Designing a minibinder against a hemerythrin-like protein

A tryptophan, with acidic and aromatic neighbours, marks this largely helical site on a hemerythrin-like domain-containing protein from Pseudomonadota. All structures here are computer models, and every effect on binding is predicted from them, not measured.

Target: MTETQGLQWTDAFLLGYEPMDDTHREFVEIVDKLLTCPDAEMAGLLQAFITHAEAHFGLENTWMEETGFPPRDCHISEHKAVMESAVQVEDLVRSGDFATGREFAAELANWFPGHADYLDSALAQWMAKRKLGGVPVVLRRNLQFER

Starting binder: DSEFTEEDWKEAMRIVEKFKKAIRRIIRRRREEDEDDEEDYYEGREEFYKEIEEAEEQLAEELEKKFGGKNPKALRRFLILLRLIFLQYIRFLL

Modelled complex:
Amino acid sequence: MTETQGLQWTDAFLLGYEPMDDTHREFVEIVDKLLTCPDAEMAGLLQAFITHAEAHFGLENTWMEETGFPPRDCHISEHKAVMESAVQVEDLVRSGDFATGREFAAELANWFPGHADYLDSALAQWMAKRKLGGVPVVLRRNLQFER
Amino acid sequence: DSEFTEEDWKEAMRIVEKFKKAIRRIIRRRREEDEDDEEDYYEGREEFYKEIEEAEEQLAEELEKKFGGKNPKALRRFLILLRLIFLQYIRFLL
């Protein structure tokens, strides 16, 4: 069992690409609700999570494919795996298995910061680079510097 | 439908370790092949993910064979959560 208390939004999640940051705030909020909700609310919140994640991952997948983002396959593969598990967990929760719903929410909370820091950060830099004519946006995590 | 006992968990994790070894071999081999030409990197990615999928299928088949008759609900739960856990593992190795 995980000991995750919750997933709380902080400015450490900001990647500097506003469309991505907006969807990430929603992701964090839904996962926190899943972790803390009464059992009776969990199925509805899981359905809300799936709807959000379909839109969120779909948008990011489209960005990656449309722009030819080189490391896109690993990133898209993570999105696919999360969606497959979410659908299966929703079925289990609707049959009364709320413990699995809690464990899934905890695993989402454990998974998301690394996904954001390593994969979404690279995508955010890629998208910002195209918008700014190739000048990298400074001061993400483990920093890129301009002189 | 019974929960995994402590011995069931030990056996399941032994099978998972076989899978992790297979993943490490796939990644090591692809690094050795891809160093020479970045354009071949993209042509080889489909084959790489096919190999990963095959290893995942083999893992699921072994777990199903060992636990599917006696612990089907515990096995389903384990497989669902493993997907997220392995995402971090594979990413760390890349």
């Amino acid at each position: 069992m995980t000991e995750t208390q919750g997933l709380q939004w902080t400015d450490a999640f900001l990647l500097g690409y506003e469309p991505m940051d907006d969807t990430h705030r929603e992701f964090v909020e839904i996962v926190d609700k899943l972790l803390t909700c009464p059992d009776a609310e969990m199925a509805g919140l899981l359905q809300a999570f799936i709807t959000h994640a379909e839109a969120h991952f779909g948008l990011e997948n489209t960005w990656m494919e449309e722009t030819g983002f080189p490391p896109r396959d690993c990133h898209i593969s993570e999105h696919k795996a999360v969606m497959e598990s979410a659908v299966q967990v929703e079925d289990l929760v609707r049959s009364g298995d709320f413990a699995t719903g809690r464990e899934f929410a905890a695993e989402l909370a454990n998974w998301f910061p690394g996904h954001a820091d390593y994969l979404d950060s690279a995508l955010a830099q890629w998208m910002a680079k195209r918008k700014l004519g190739g000048v990298p946006v400074v001061l993400r995590r483990n920093l890129q510097f301009e002189r | 439908d019974s929960e995994f006992t402590e011995e069931d968990w030990k056996e399941a994790m032994r099978i998972v370790e076989k899978f992790k070894k297979a993943i490490r071999r796939i990644i090591r081999r692809r690094r050795e092949e891809d160093e020479d030409d970045e354009e071949d990197y993209y042509e080889g990615r489909e084959e790489f993910y096919k190999e990963i999928e095959e290893a995942e299928e083999q893992l699921a088949e072994e777990l199903e064979k060992k636990f599917g008759g006696k612990n089907p609900k515990a096995l389903r739960r384990f497989l669902i959560l493993l997907r997220l856990i392995f995402l971090q593992y594979i990413r760390f190795l890349l």

The 94-residue binder lays its third helix across the site, with Leu87 and Gln88 against that tryptophan, the target's Trp111. Its second helix reaches the target's Asp73 and Cys74. Each variant adds substitutions to the incumbent, the best design so far, and is compared with it.

1. With L81I and R91A, both in helix 3, predicted affinity is lower. Isoleucine keeps the binder's packing on the target's Glu103 and Phe104, but alanine gives up Arg91's salt bridge to Glu78 and its packing on Gly114 and Leu119. That loss is the likelier cause, though neither substitution is tested alone.

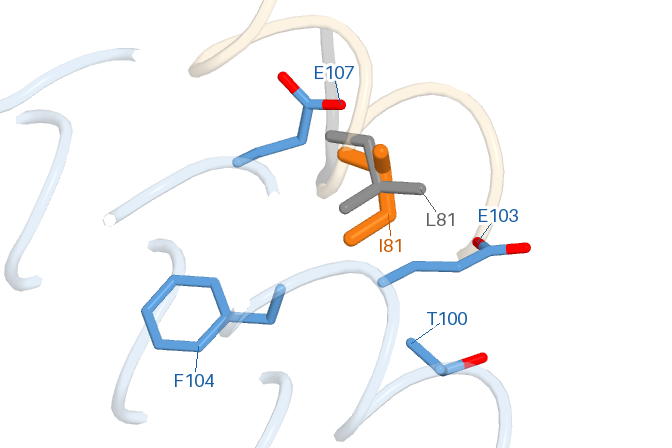
L81I beside target Thr100, Glu103, Phe104 and Glu107, with the old side chain gray, the new one orange and the target's residues blue. Throughout, dashed lines are the polar contacts of just the one model drawn; a bond that most other predictions lack is treated as absent in the text.

2. R45M with I80A comes out ahead in the prediction and becomes the incumbent. In helix 2, methionine drops Arg45's salt bridge to the target's Asp73. In helix 3, alanine sheds isoleucine's packing on target Ser85 and Gln88 but keeps the backbone hydrogen bond to Ser85. Binder Arg83 loses its hydrogen bonds to those residues, while Leu81 gains target Thr100 and Leu84 gains Trp111. A smaller residue at 80 may let the helix settle differently, but the substitutions share the credit.

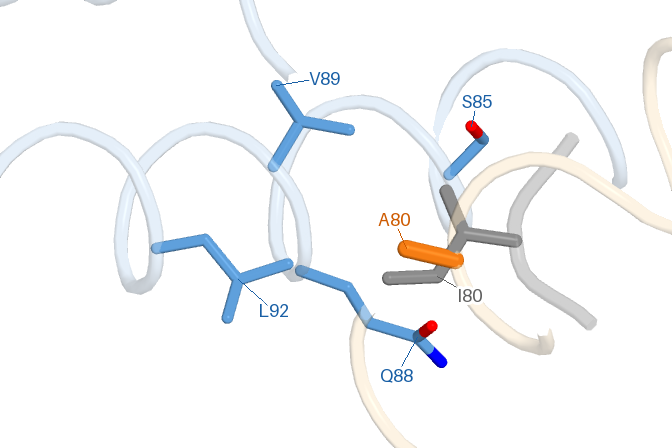
I80A with target Ser85, Gln88, Val89 and Leu92.

3. R77H, A80R and R91L together rank far worse. The binder cannot be placed with confidence, so any explanation is tentative. Its Arg77 only grazes the target in the incumbent, but a long arginine at 80 could crowd target Ser85, and leucine at 91 cannot pair with Glu78.

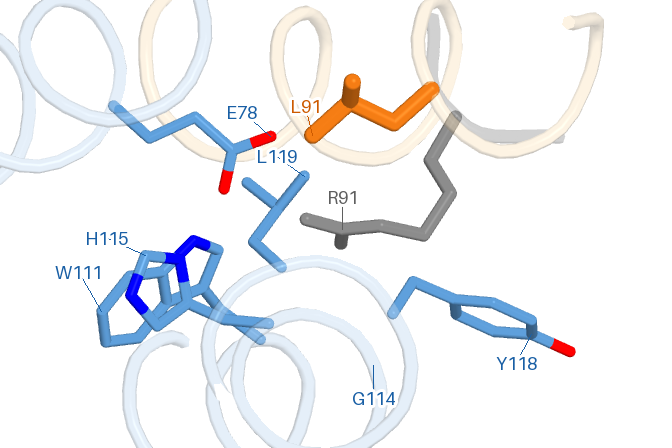
R91L, overlaid on the earlier pose, with target Glu78, Trp111 and Tyr118.

4. For Y49I, R76L and R91N, predicted affinity is much lower, and no reliable pose emerges. The trio replaces a tyrosine resting on the target's Cys74 and Ser77, along with the arginines paired with its Asp91 and Glu78. The cost cannot be apportioned.

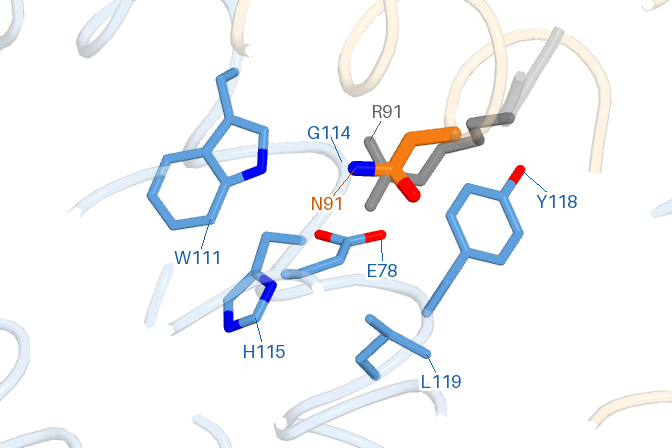
R91N near target Glu78, Gly114 and Tyr118.

5. R91H alone ranks about the same, and the incumbent stays. Histidine trades the salt bridge with the target's Glu78 for a hydrogen bond, keeps the packing on Gly114 and Tyr118, and adds His115. A polar ring apparently can do arginine's job here.

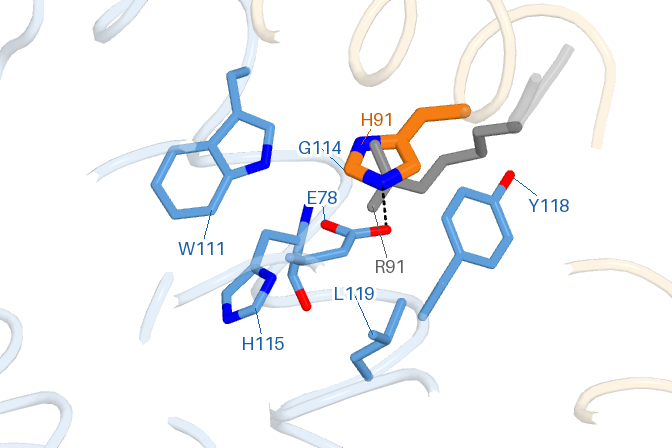
R91H among target Glu78, Gly114, His115 and Tyr118.

6. Y49M, I85K and L94Q give higher predicted affinity and are all carried forward. The binder's Met49 keeps target Cys74 but releases Ser77, and its Gln94, in a loop, makes no lasting contact. Where isoleucine merely lay against the target's Glu107, lysine does so while forming salt bridges to Glu103 and Glu107. This charge match is a plausible source of the gain, although it is not isolated.

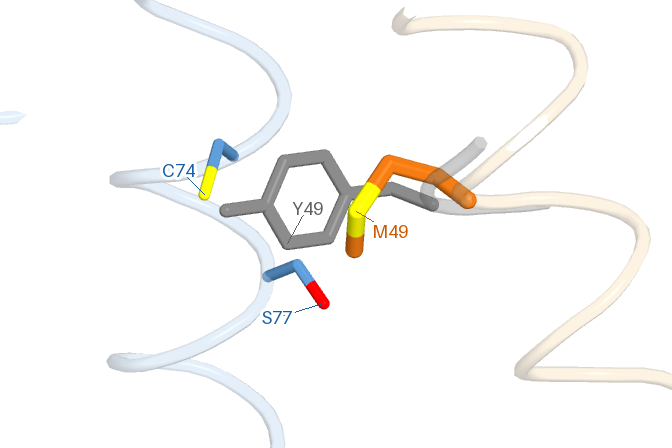
Y49M beside target Cys74 and Ser77.

7. R77N falls far behind in the prediction. The binder's arginine lies against the target's Leu92, whereas asparagine packs on and hydrogen bonds to Thr100. Binder Arg83 also loses a hydrogen bond to target Ser77. These modest changes do not explain so large a drop, though arginine's reach and its charge near target Asp97 may matter.

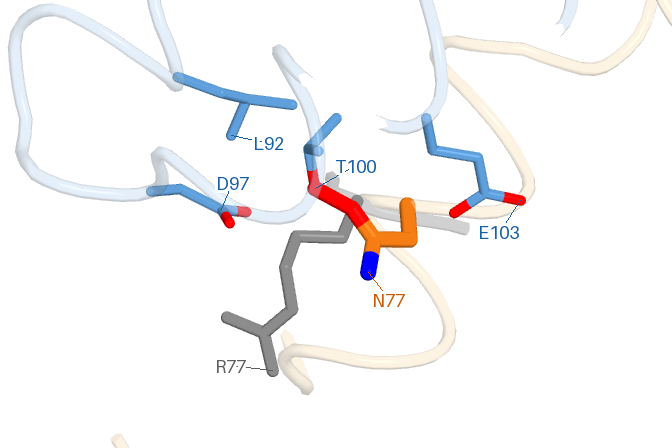
R77N with target Leu92, Asp97, Thr100 and Glu103.

8. The pair Y42W and R83W ranks worse. At 42, in helix 2, either ring rests on the target's loop residues Pro70 and Pro71. At 83, tryptophan only brushes target Ala81, forfeiting arginine's salt bridge to Glu84 and hydrogen bond to Ser77. The missing polar contacts are the more likely cause.

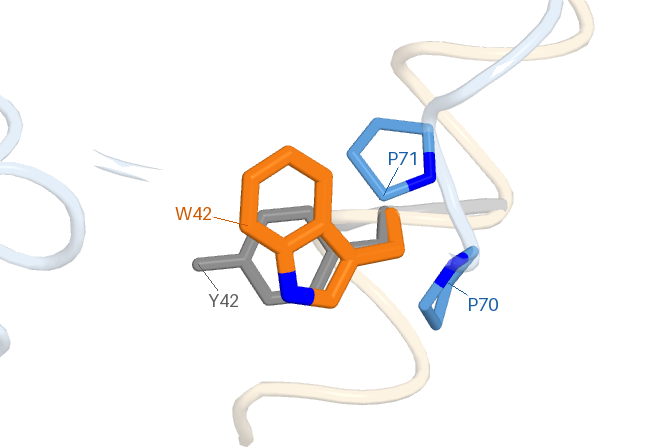
Y42W by target Pro70 and Pro71, with the old binder overlaid on the new pose.

9. R76I raises predicted affinity and joins the incumbent. Arginine at this point hardly reaches the target's Gln88 and Asp91, while isoleucine packs on Gln88. Nearby, binder Lys73 gains packing on target Leu92 and a hydrogen bond to Ser95, although Lys85 loses its bridge to Glu103. A compact hydrophobic side chain seems to seat this part of helix 3 better than a loosely engaged charge.

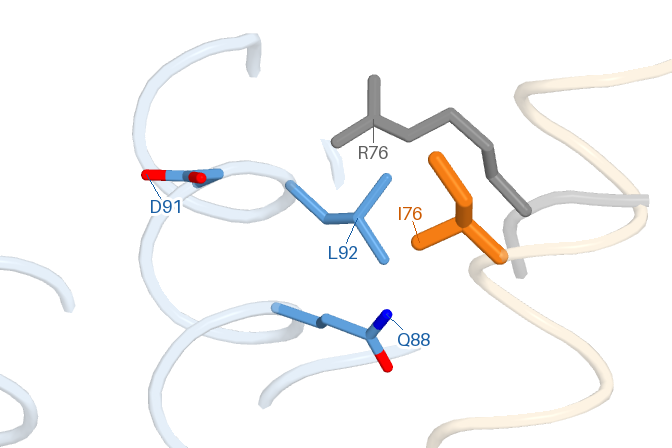
R76I beside target Gln88, Asp91 and Leu92.

10. E43Y leaves predicted affinity essentially unchanged and is not kept. Neither glutamate nor tyrosine at this helix 2 position holds a contact with the target.

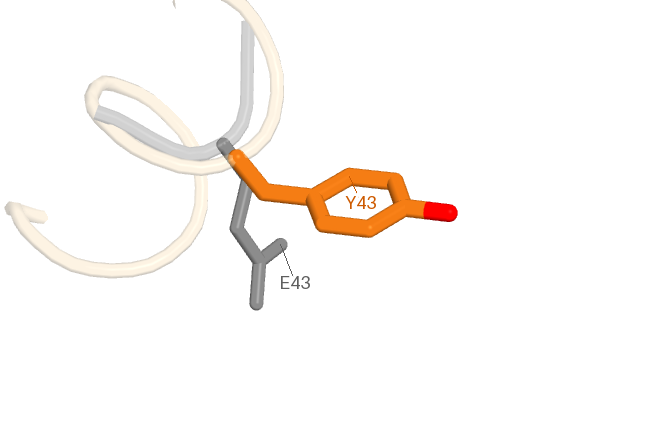
E43Y, with no target residue close enough to draw.

11. With R83F and K85N, the design ranks far worse. Its pose is uncertain. Both substitutions remove a positive charge facing a target glutamate, Glu84 for position 83 and Glu107 for 85, and phenylalanine cannot supply Arg83's hydrogen bonds to target Ser85 and Gln88. Either change could be responsible.

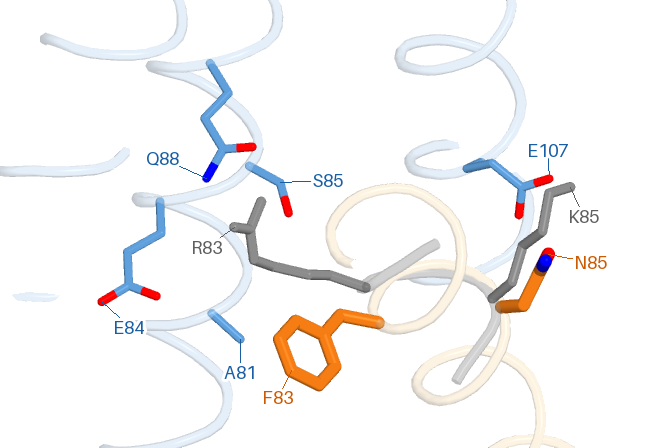
R83F and K85N with target Glu84, Ser85, Gln88 and Glu107.

12. M49L plus R91N comes out behind in the prediction. Leucine keeps the target's Cys74 and adds Asp73. Asparagine retains only Tyr118, losing Glu78 and Gly114, and the binder's Gln88 moves its hydrogen bond from the Asn110 backbone to Glu107. Asparagine may be too short to cover what arginine or histidine can.

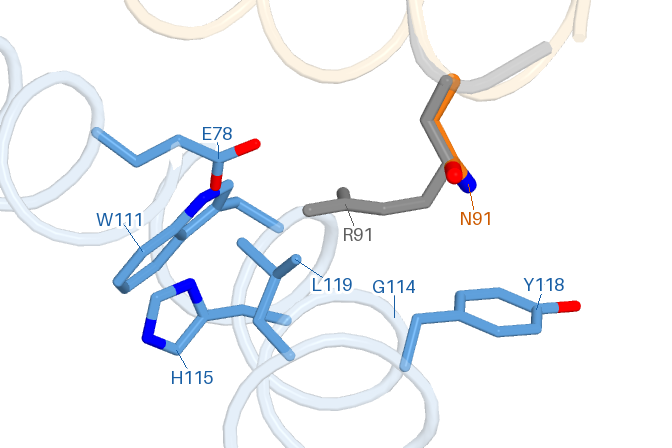
R91N with target Glu78, Gly114 and Tyr118.

13. R83T and R91T lower predicted affinity sharply. The model finds no dependable placement. Short, neutral threonines cannot reproduce the salt bridges to the target's Glu84 and Glu78, and losing both may leave helix 3 poorly anchored.

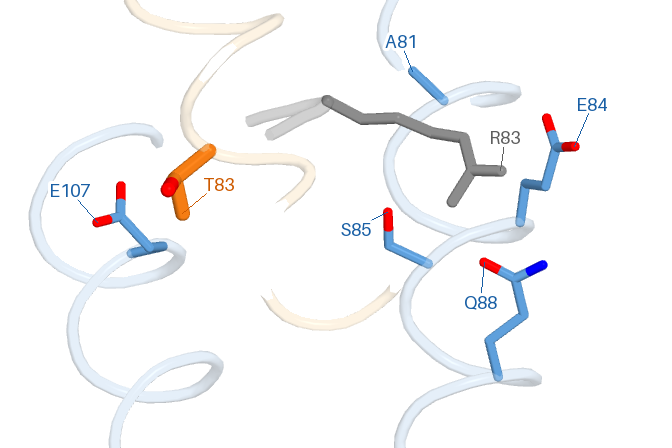
R83T, overlaid on the earlier pose, near target Ala81, Glu84 and Ser85.

14. W9Y ranks level with the incumbent, which stands. The position lies in the binder's first helix, and neither ring engages the target.

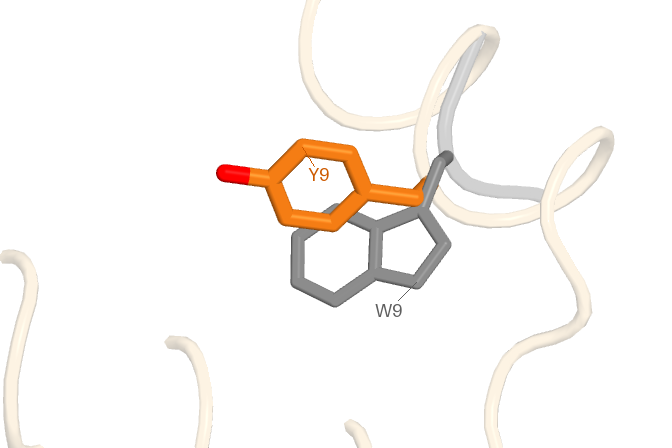
W9Y, with no target residue within drawing range.

15. A80Q with L84Y ends up far behind in the prediction. No trustworthy pose is found. In the incumbent, Ala80 sits close against the target's Ser85, and Leu84 nestles among Val82, Phe104, Glu107 and Leu108. Both replacements are larger, so crowding is a reasonable guess.

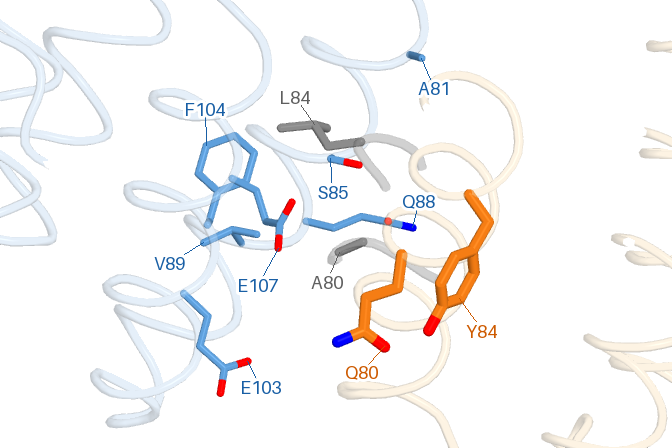
L84Y and A80Q, overlaid on the earlier pose, near target Ser85, Phe104 and Glu107.

16. E46R, E53M and R91H together make no clear difference to predicted affinity and are not adopted. In helix 2, arginine removes a like-charge encounter with the target's Asp73 but only skims Pro70, and methionine makes new contacts with Asp73, Cys74 and Ser77. His91 again hydrogen bonds to Glu78. The pose shifts and binder Lys73 loses target Leu92 and Ser95, so gains and losses may cancel.

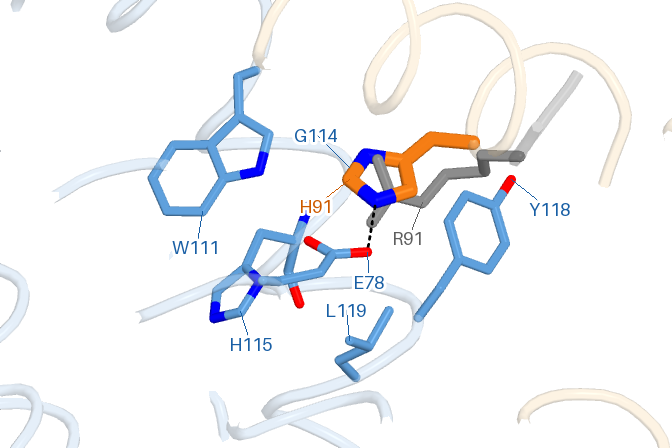
R91H with target Glu78, Gly114, His115 and Tyr118.

The best design is variant 9, carrying R45M, Y49M, R76I, I80A, I85K and L94Q. It ranks far better than the start, and its modelled interface is confident.

Final binder: DSEFTEEDWKEAMRIVEKFKKAIRRIIRRRREEDEDDEEDYYEGMEEFMKEIEEAEEQLAEELEKKFGGKNPKALIRFLALLRLKFLQYIRFLQ

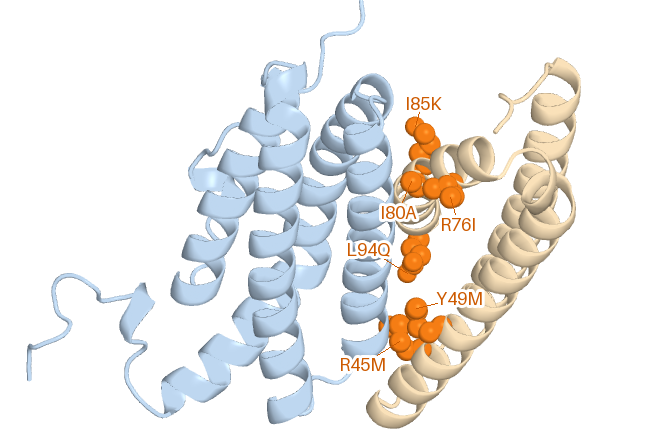
The final complex, with the target pale blue, the binder pale orange and the side chains that differ from the start as orange spheres.

The predictions favor a third helix with a hydrophobic middle and positive charges around it. The binder's Leu81, Leu84 and Leu87 cover the target surface around Phe104 and Trp111, and its Gln88 rests on Trp111 while hydrogen bonding to the Asn110 backbone. Binder Arg77, Arg83, Lys85 and Arg91 meet target Asp97, Glu84, Glu107 and Glu78, respectively. Histidine serves about as well at 91.

Position 76 prefers isoleucine to arginine, and a small residue appears to suit 80. Helix 2 contributes an aromatic ring at 42 against the target's prolines and methionine at 49 against Cys74, while changes at 9 and 43 offer no predicted gain.

The clearest substitution to avoid is asparagine at 77. On the weaker evidence of combined substitutions, the predictions also disfavor extra bulk at 80 and 84, uncharged residues at 83, and short or nonpolar residues at 91.